# Tuning a nanobody against the signal recognition particle 9 kDa protein

The target, the signal recognition particle 9 kDa protein: MVNIVSWDEFSKQAEELYLSDPSKARFTMKFREADAAVVLKMTDDAKCLKYLGTTSRDVKRAEKFCSLIMKHMAS

The starting nanobody: EVQLVESGGGLVQPGRSLTLSCAASGFAVRDAGMGWYRQAPGKQRELVAAIYGSFLHYADSVKGRFTISRDNAKNSIYLQMNSLRPEDTALYYCAALLFYSGRLYWGQGTQVTVSS

Predicted starting complex, target first:
């Protein structure tokens, strides 16, 4: 489990992890109501990358990242 | 059991409109990234439009012509396709990326053919 504090670092590493083996990689996004946070995770069951977003900007970033991943999932 | 059922495909003339529907069961569409993908013969499948949360995405080739929408009460998504062109001819798939599990599900596809 790797908690990544930087959005730029998370988005770069998570995309790389997905592209290294798309058949194993899974992207999840969970909203935590208690503190209005969003948790992003990219994992292939051996490596797990996590990002905790606490701002409205983080929500917009997460939505754009989801779009990028969905484009990759087309193949 | 997760199911996605597309409908609304058909043969239409260029310049006409068509509405695709995707009925989901086994999950709530509000809890997923929902998308329409298409695959033309001999080509790779591509993302056409997606909706998740308040965010909308469109491929450049369809911007201004296609509109994706979601009806949470009917647990469905739609693709309004206007000003159809022959290059829009493809098998159109509904897909769901469930946010809490990370699992991706596909429908069977509905054929859209645009021909004069």
């Amino acid at each position: 489990m790797v908690n990544i504090v930087s959005w730029d670092e998370f988005s770069k590493q998570a995309e790389e992890l997905y592209l290294s083996d798309p058949s194993k990689a899974r992207f999840t996004m969970k909203f935590r109501e208690a503190d209005a946070a969003v948790v992003l995770k990219m994992t292939d069951d051996a490596k797990c990358l996590k990002y905790l977003g606490t701002t409205s900007r983080d929500v917009k970033r997460a939505e754009k990242f989801c779009s990028l991943i969905m484009k990759h999932m087309a193949s | 059991e997760v199911q996605l059922v597309e409908s609304g495909g058909g043969l239409v003339q260029p310049g006409r409109s068509l509405t695709l529907s995707c009925a989901a069961s086994g999950f709530a569409v509000r809890d997923a990234g929902m998308g329409w993908y298409r695959q033309a013969p001999g080509k790779q499948r591509e993302l056409v439009a997606a909706i998740y949360g308040s965010f909308l995405h469109y491929a450049d080739s369809v911007k201004g012509r296609f509109t994706i929408s979601r009806d949470n009460a009917k647990n469905s998504i739609y693709l309004q396709m206007n000003s159809l062109r022959p290059e829009d001819t493809a098998l159109y798939y509904c897909a769901a990326l469930l946010f809490y599990s990370g699992r991706l599900y596909w429908g069977q596809g509905t054929q859209v053919t645009v021909s004069s």

Residues are numbered sequentially along each chain, without an antibody numbering scheme. The site on the target pairs a strand, Arg26 to Phe31, with a helix face running from Glu63 to Ala74. In the starting model, the binder's CDR2 loop and its framework residues Tyr37 and Leu47 lie against the helix, while CDR3 reaches both helix and strand.

All structures and binding effects here are computed estimates, untested by experiment. Each mutant is built on and compared with the current lead, the best design up to that point.

## CDR3 beside the strand

Swapped into the starting design, arginine in place of Tyr100 makes little difference to predicted binding. The tyrosine only grazes the target's Thr28 and Lys30, and the arginine grazes Thr28 alone. With so little packing at this CDR3 position, there is probably little to lose with the ring. The starting design remains the current lead.

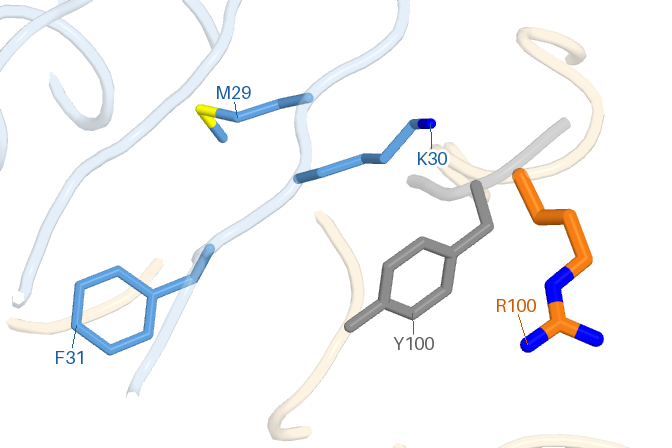
Arginine (orange) in place of Tyr100 (gray), with the target's Met29, Lys30 and Phe31 in blue. Here and below, any dashes link polar atoms that lie close in one sampled model; the text follows the consensus of the predictions, so the two can differ.

Asparagine in place of Gly102 is expected to weaken binding sharply. This CDR3 glycine lightly touches the target's Arg26, Phe27 and Thr28, whereas the mutant cannot be placed reliably on the target. Glycine fits tight spaces and allows unusual backbone turns, and either property could matter here. Gly102 stays.

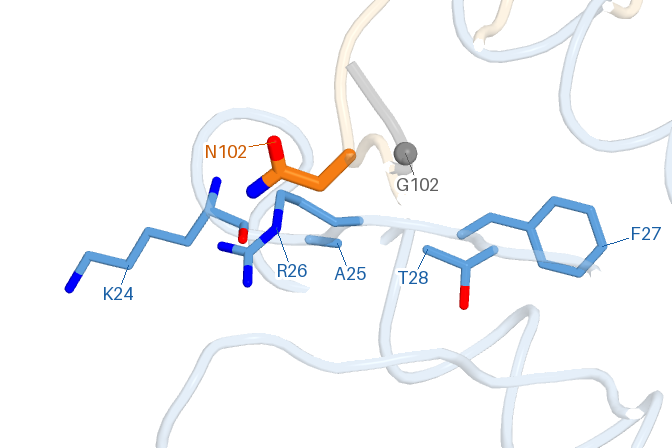
Asparagine in place of Gly102, overlaid on the earlier design's pose, with target residues Lys24 to Thr28.

## CDR2 and CDR1 over the helix

With arginine in place of Phe55, the binder is predicted to grip far more loosely than the current lead does. The CDR2 phenylalanine rests against the target's Glu63, Lys64 and Ser67, and the mutant has no dependable bound model. A nearby glutamate can make arginine look attractive, but the edit removes a ring and may bring positive charge close to the target's Lys64. It is dropped.

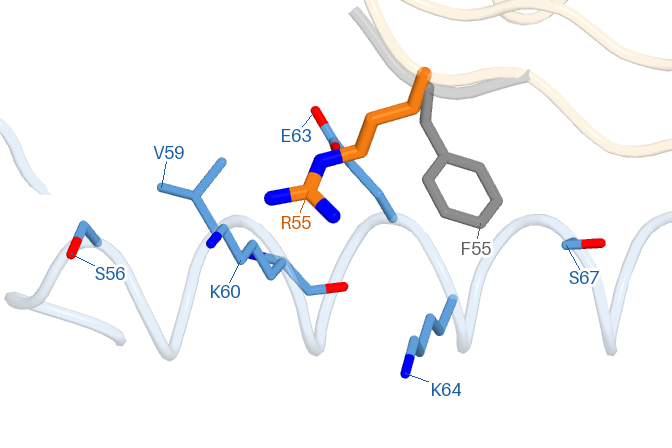
Arginine in place of Phe55, overlaid on the earlier design's pose, with target residues including Lys60, Glu63, Lys64 and Ser67.

Modeled engagement of the target falls steeply with tyrosine in place of Gly33. The CDR1 glycine just reaches the target's Met70, and the mutant's position on the target is uncertain. Because the binder's Tyr37, Leu47 and Ala50 already surround that methionine, there may be no room for another ring. The glycine is retained.

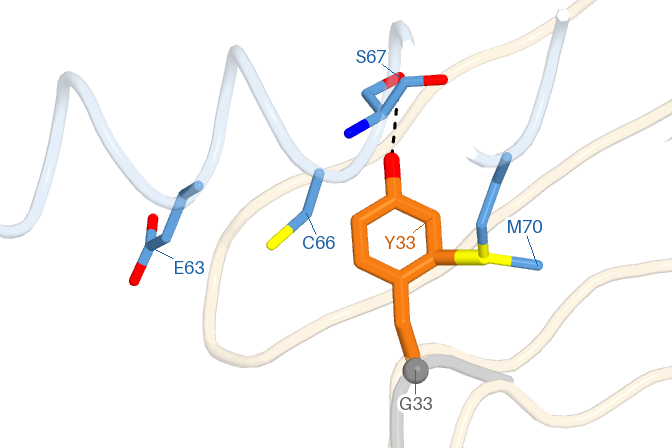
Tyrosine in place of Gly33, with the target's Glu63, Cys66, Ser67 and Met70.

## CDR3 between strand and helix

Introduced into the current lead, tryptophan in place of Phe99 leaves predicted binding about the same. The phenylalanine nestles against the target's Met29 and Cys66, and its backbone hydrogen-bonds to that of Met29. Tryptophan gives up these interactions and merely brushes the target's Thr28 and Lys30. The contacts do not explain why this costs so little, and the current lead keeps Phe99.

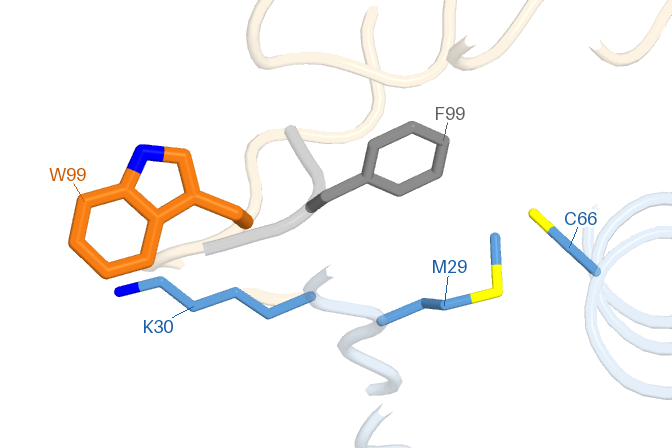
Tryptophan in place of Phe99, with the target's Met29, Lys30 and Cys66.

Methionine in place of Leu97 is expected to weaken binding greatly. The leucine sits against the target's Met73, but the mutant yields no trustworthy pose. Both side chains are hydrophobic and similar in size, which suggests that leucine's branched shape matters as well as its greasiness. The edit is set aside.

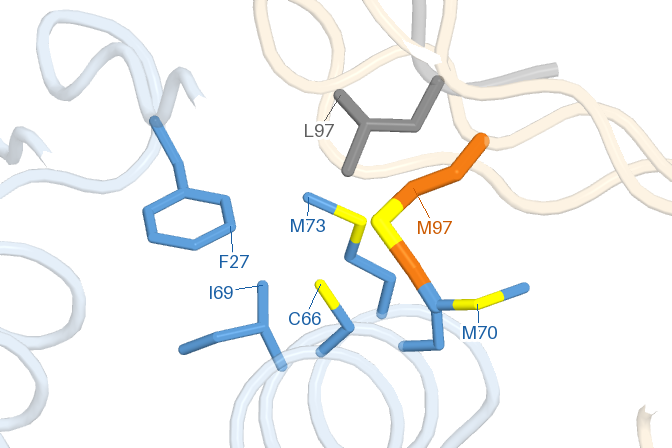
Methionine in place of Leu97, with the target's Phe27, Cys66, Ile69, Met70 and Met73.

Once lysine stands in place of Leu97, the predicted grip is far looser than the current lead's. Again there is no reliable complex to inspect. Putting a charge where leucine meets the target's Met73 would probably strip it of water without supplying a partner. Leu97 stays.

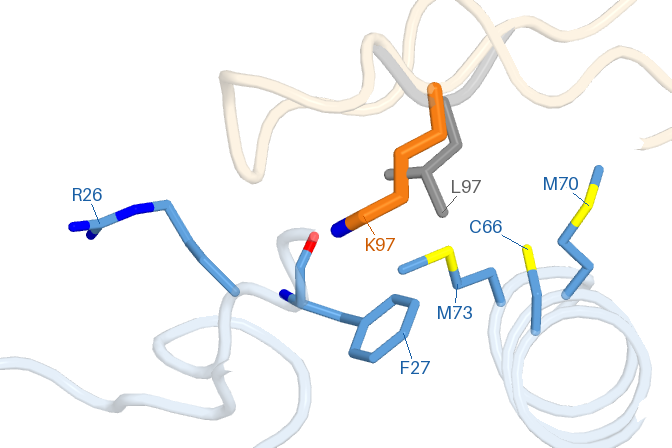
Lysine in place of Leu97, overlaid on the earlier design's pose, with target residues including Phe27, Met70 and Met73.

## The polar borders of the site

Computed engagement of the target strengthens with aspartate in place of Tyr100. Old and new residues alike make only glancing contact with the target's Thr28 and Lys30, so packing does not account for the gain. Attraction to that lysine is plausible, although no salt bridge appears and arginine here carries no clear penalty. The Asp100 mutant becomes the current lead.

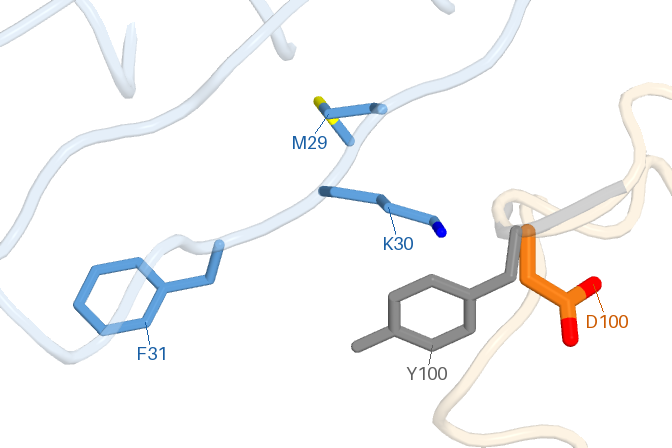
Aspartate in place of Tyr100, with the target's Met29, Lys30 and Phe31.

Swapped into this new lead, tyrosine in place of Phe55 boosts predicted binding. In the Asp100 design, the phenylalanine lies against the target's Glu63 and Lys64, and tyrosine extends that contact to Ser67. Elsewhere, the binder's Ser54 gains backbone and side-chain hydrogen bonds to the target's Glu63, and the binder's Leu97 now meets the target's Met70.

A ring with a polar tip seems to suit this polar stretch of helix, and it may help the neighboring residues settle. Tyr55 is carried forward with Asp100.

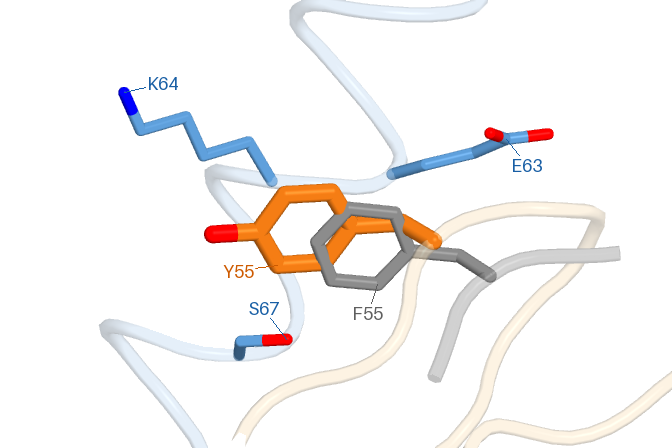
Tyrosine in place of Phe55, with the target's Glu63, Lys64 and Ser67.

## Around the target's Met29 and Glu63

Valine in place of Phe99 is expected to weaken binding. In the current lead, the ring contacts the target's Phe27, Met29 and Cys66. Valine preserves the backbone hydrogen bond and the packing with Met29, but appears too short to fill the remaining space. The binder's His57 also stops packing against the target's Ser67. The edit is not kept.

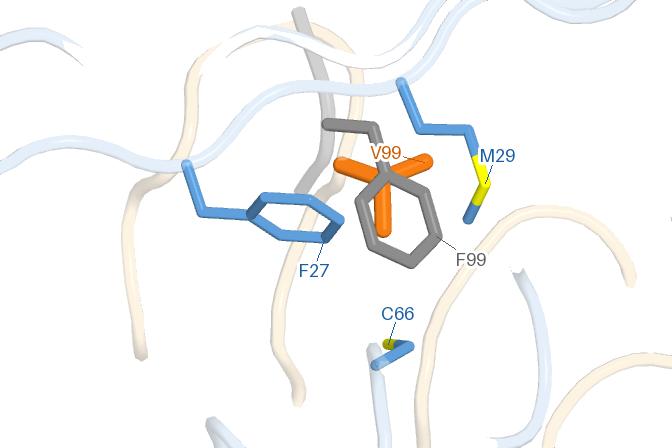
Valine in place of Phe99, with the target's Phe27, Met29 and Cys66.

With asparagine in place of Phe99, the binder is predicted to hold the target much more loosely. Both the packing and the backbone hydrogen bond disappear, leaving faint contact with the target's Thr28, Met29 and Lys30. A new hydrogen bond from the binder's Arg103 to the backbone of the target's Ser23 does not compensate. A small polar amide seems poorly matched to this nonpolar patch, and Phe99 stays.

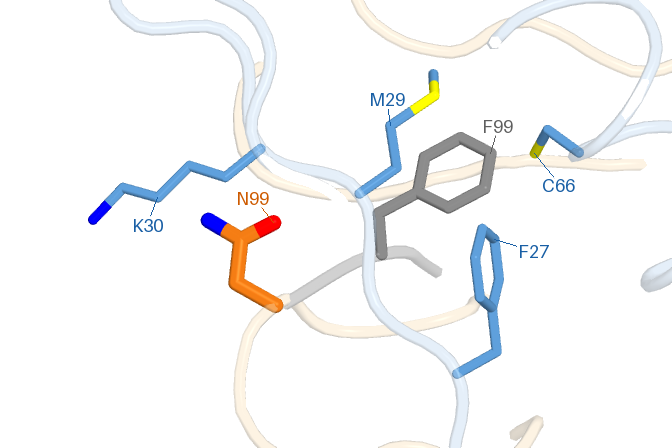
Asparagine in place of Phe99, with the target's Phe27, Met29, Lys30 and Cys66.

Modeled engagement is essentially unchanged with asparagine in place of Ser54. This CDR2 serine hydrogen-bonds to the target's Glu63 through both backbone and side chain, while asparagine keeps only the backbone bond. The hydroxyl's bond may be worth little, as is common where water competes for the same partner. The current lead is unchanged.

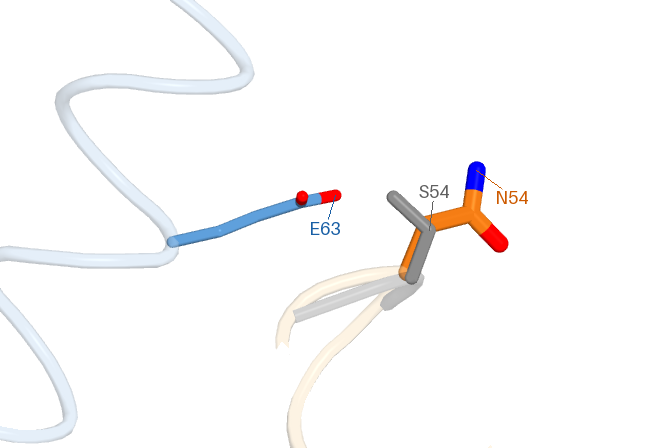
Asparagine in place of Ser54, with the target's Glu63.

Placed in the current lead, arginine in place of Phe99 severely impairs predicted binding. The backbone hydrogen bond to the target's Met29 survives, but packing against its Phe27, Met29 and Cys66 is gone. In CDR2, Ser54 loses its side-chain bond to the target's Glu63, and His57 its packing against the target's Ser67. The backbone bond apparently cannot make up for a charged side chain on a hydrophobic surface, and the edit is discarded.

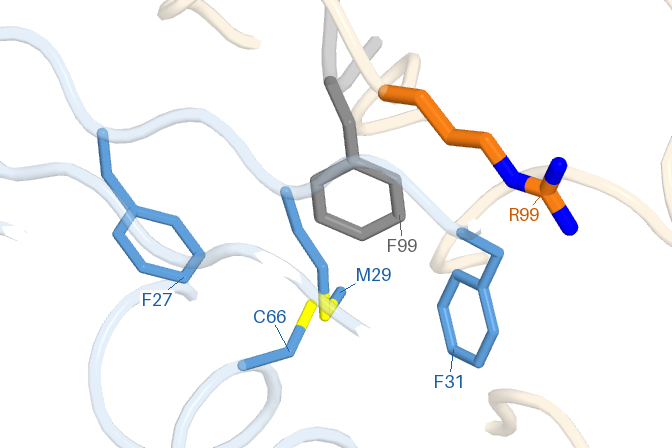
Arginine in place of Phe99, with the target's Phe27, Met29, Phe31 and Cys66.

## The seam around the target's Phe27 and Cys66

Tyrosine in place of Leu97 is expected to weaken binding substantially. Leucine contacts the target's Met70 and Met73. Tyrosine keeps Met73, loses Met70, and both leans on the target's Phe27 and hydrogen-bonds to its backbone. New interactions do not guarantee a better fit, and the larger ring may sit less comfortably against the helix. Leu97 is retained.

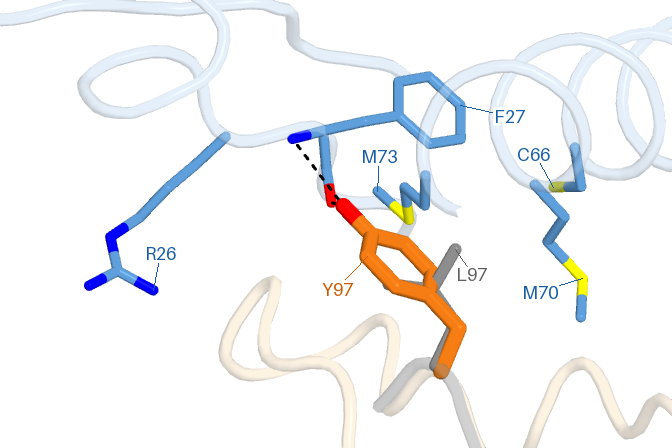
Tyrosine in place of Leu97, with the target's Arg26, Phe27, Cys66, Met70 and Met73.

Once tyrosine is in place of Phe99, the predicted grip is far looser than the current lead's. Where phenylalanine fits against the target's Phe27, Met29 and Cys66, the mutant has no convincing bound arrangement. The added hydroxyl may be hard to accommodate among these nonpolar side chains. The same substitution helps at binder position 55, which shows how much the surroundings matter. Phe99 remains.

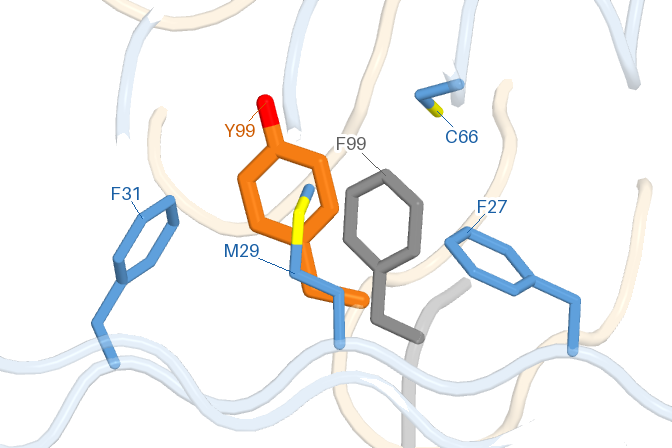
Tyrosine in place of Phe99, with the target's Phe27, Met29, Phe31 and Cys66.

Computed engagement of the target intensifies greatly with valine in place of Tyr52. The CDR2 tyrosine contacts the target's Met29, Glu63 and Cys66, whereas valine sits wholly on the helix, against Glu63, Cys66 and Ser67. The binder's Phe99 trades the target's Phe27 and Cys66 for Phe31, and the binder's His57 no longer packs against the target's Ser67.

One reading is that the bulky tyrosine crowds the seam, and a compact side chain lets CDR2 and CDR3 seat better. Val52 joins Tyr55 and Asp100 in the current lead.

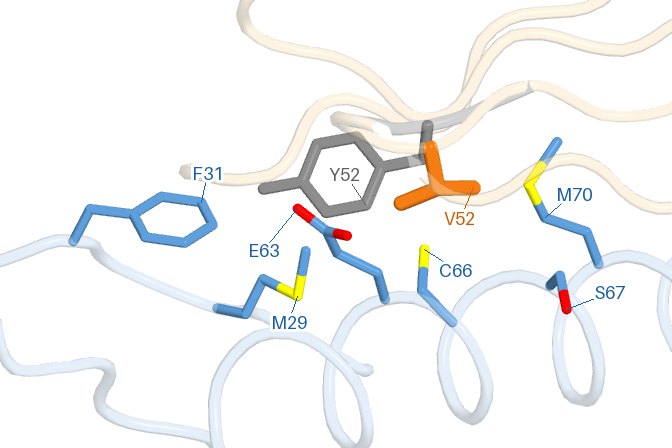
Valine in place of Tyr52, with the target's Met29, Phe31, Glu63, Cys66, Ser67 and Met70.

## The hydrogen bonds to helix and strand

Swapped into the current lead, threonine in place of Ser54 does not appreciably alter predicted binding. Both residues carry a hydroxyl, and both bond to the target's Glu63 through backbone and side chain. The extra methyl group seems to add nothing, so Ser54 stays.

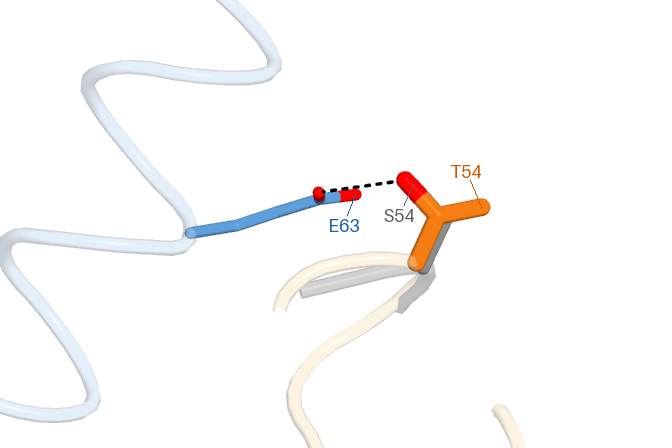
Threonine in place of Ser54, with the target's Glu63.

Leucine in place of Phe99 is expected to leave binding about as it is. It keeps the backbone hydrogen bond and packing with the target's Met29 but loses the target's Phe31, while the binder's Ala50 gains contact with the target's Met70. Leucine may supply enough hydrophobic bulk where valine does not, although the two are tested in different leads. The edit is not adopted.

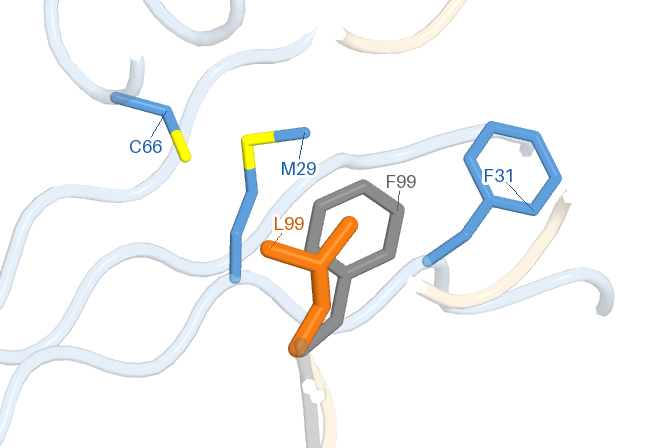
Leucine in place of Phe99, with the target's Met29, Phe31 and Cys66.

## The whole interface

The best design of the series carries Val52, Tyr55 and Asp100. It is predicted to bind far better than the starting nanobody, and its interface is modeled with confidence.

Its sequence: EVQLVESGGGLVQPGRSLTLSCAASGFAVRDAGMGWYRQAPGKQRELVAAIVGSYLHYADSVKGRFTISRDNAKNSIYLQMNSLRPEDTALYYCAALLFDSGRLYWGQGTQVTVSS

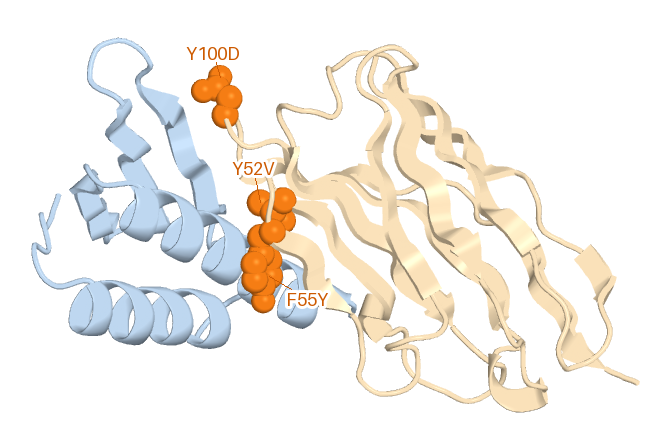
The final complex, with the target in pale blue, the binder in pale orange and the side chains that differ from the start as orange spheres.

The predictions favor a binder that covers the target's methionines with closely fitting hydrophobic residues. The binder's Tyr37, Leu47 and Leu97 surround the target's Met70, and its Leu97 and Leu104 meet the target's Met73. Framework residues Tyr37 and Arg45 add hydrogen bonds to the helix backbone, though no mutant tests them.

Against the target's Met29, binder position 99 does best with phenylalanine or leucine, each forming a backbone hydrogen bond to the strand. Tryptophan is tolerated in the starting design. Along the helix, the models favor compact valine at binder position 52 and tyrosine at 55, while position 54 accepts serine, threonine or asparagine. Beside the target's Lys30, aspartate is preferred at binder position 100.

The predictions argue against tyrosine in place of Gly33, asparagine in place of Gly102 and arginine at binder position 55. They also disfavor short, polar or charged side chains at 99, and methionine, lysine or tyrosine at 97. At those two CDR3 positions, even an added hydroxyl or a change in branching can carry a large predicted cost.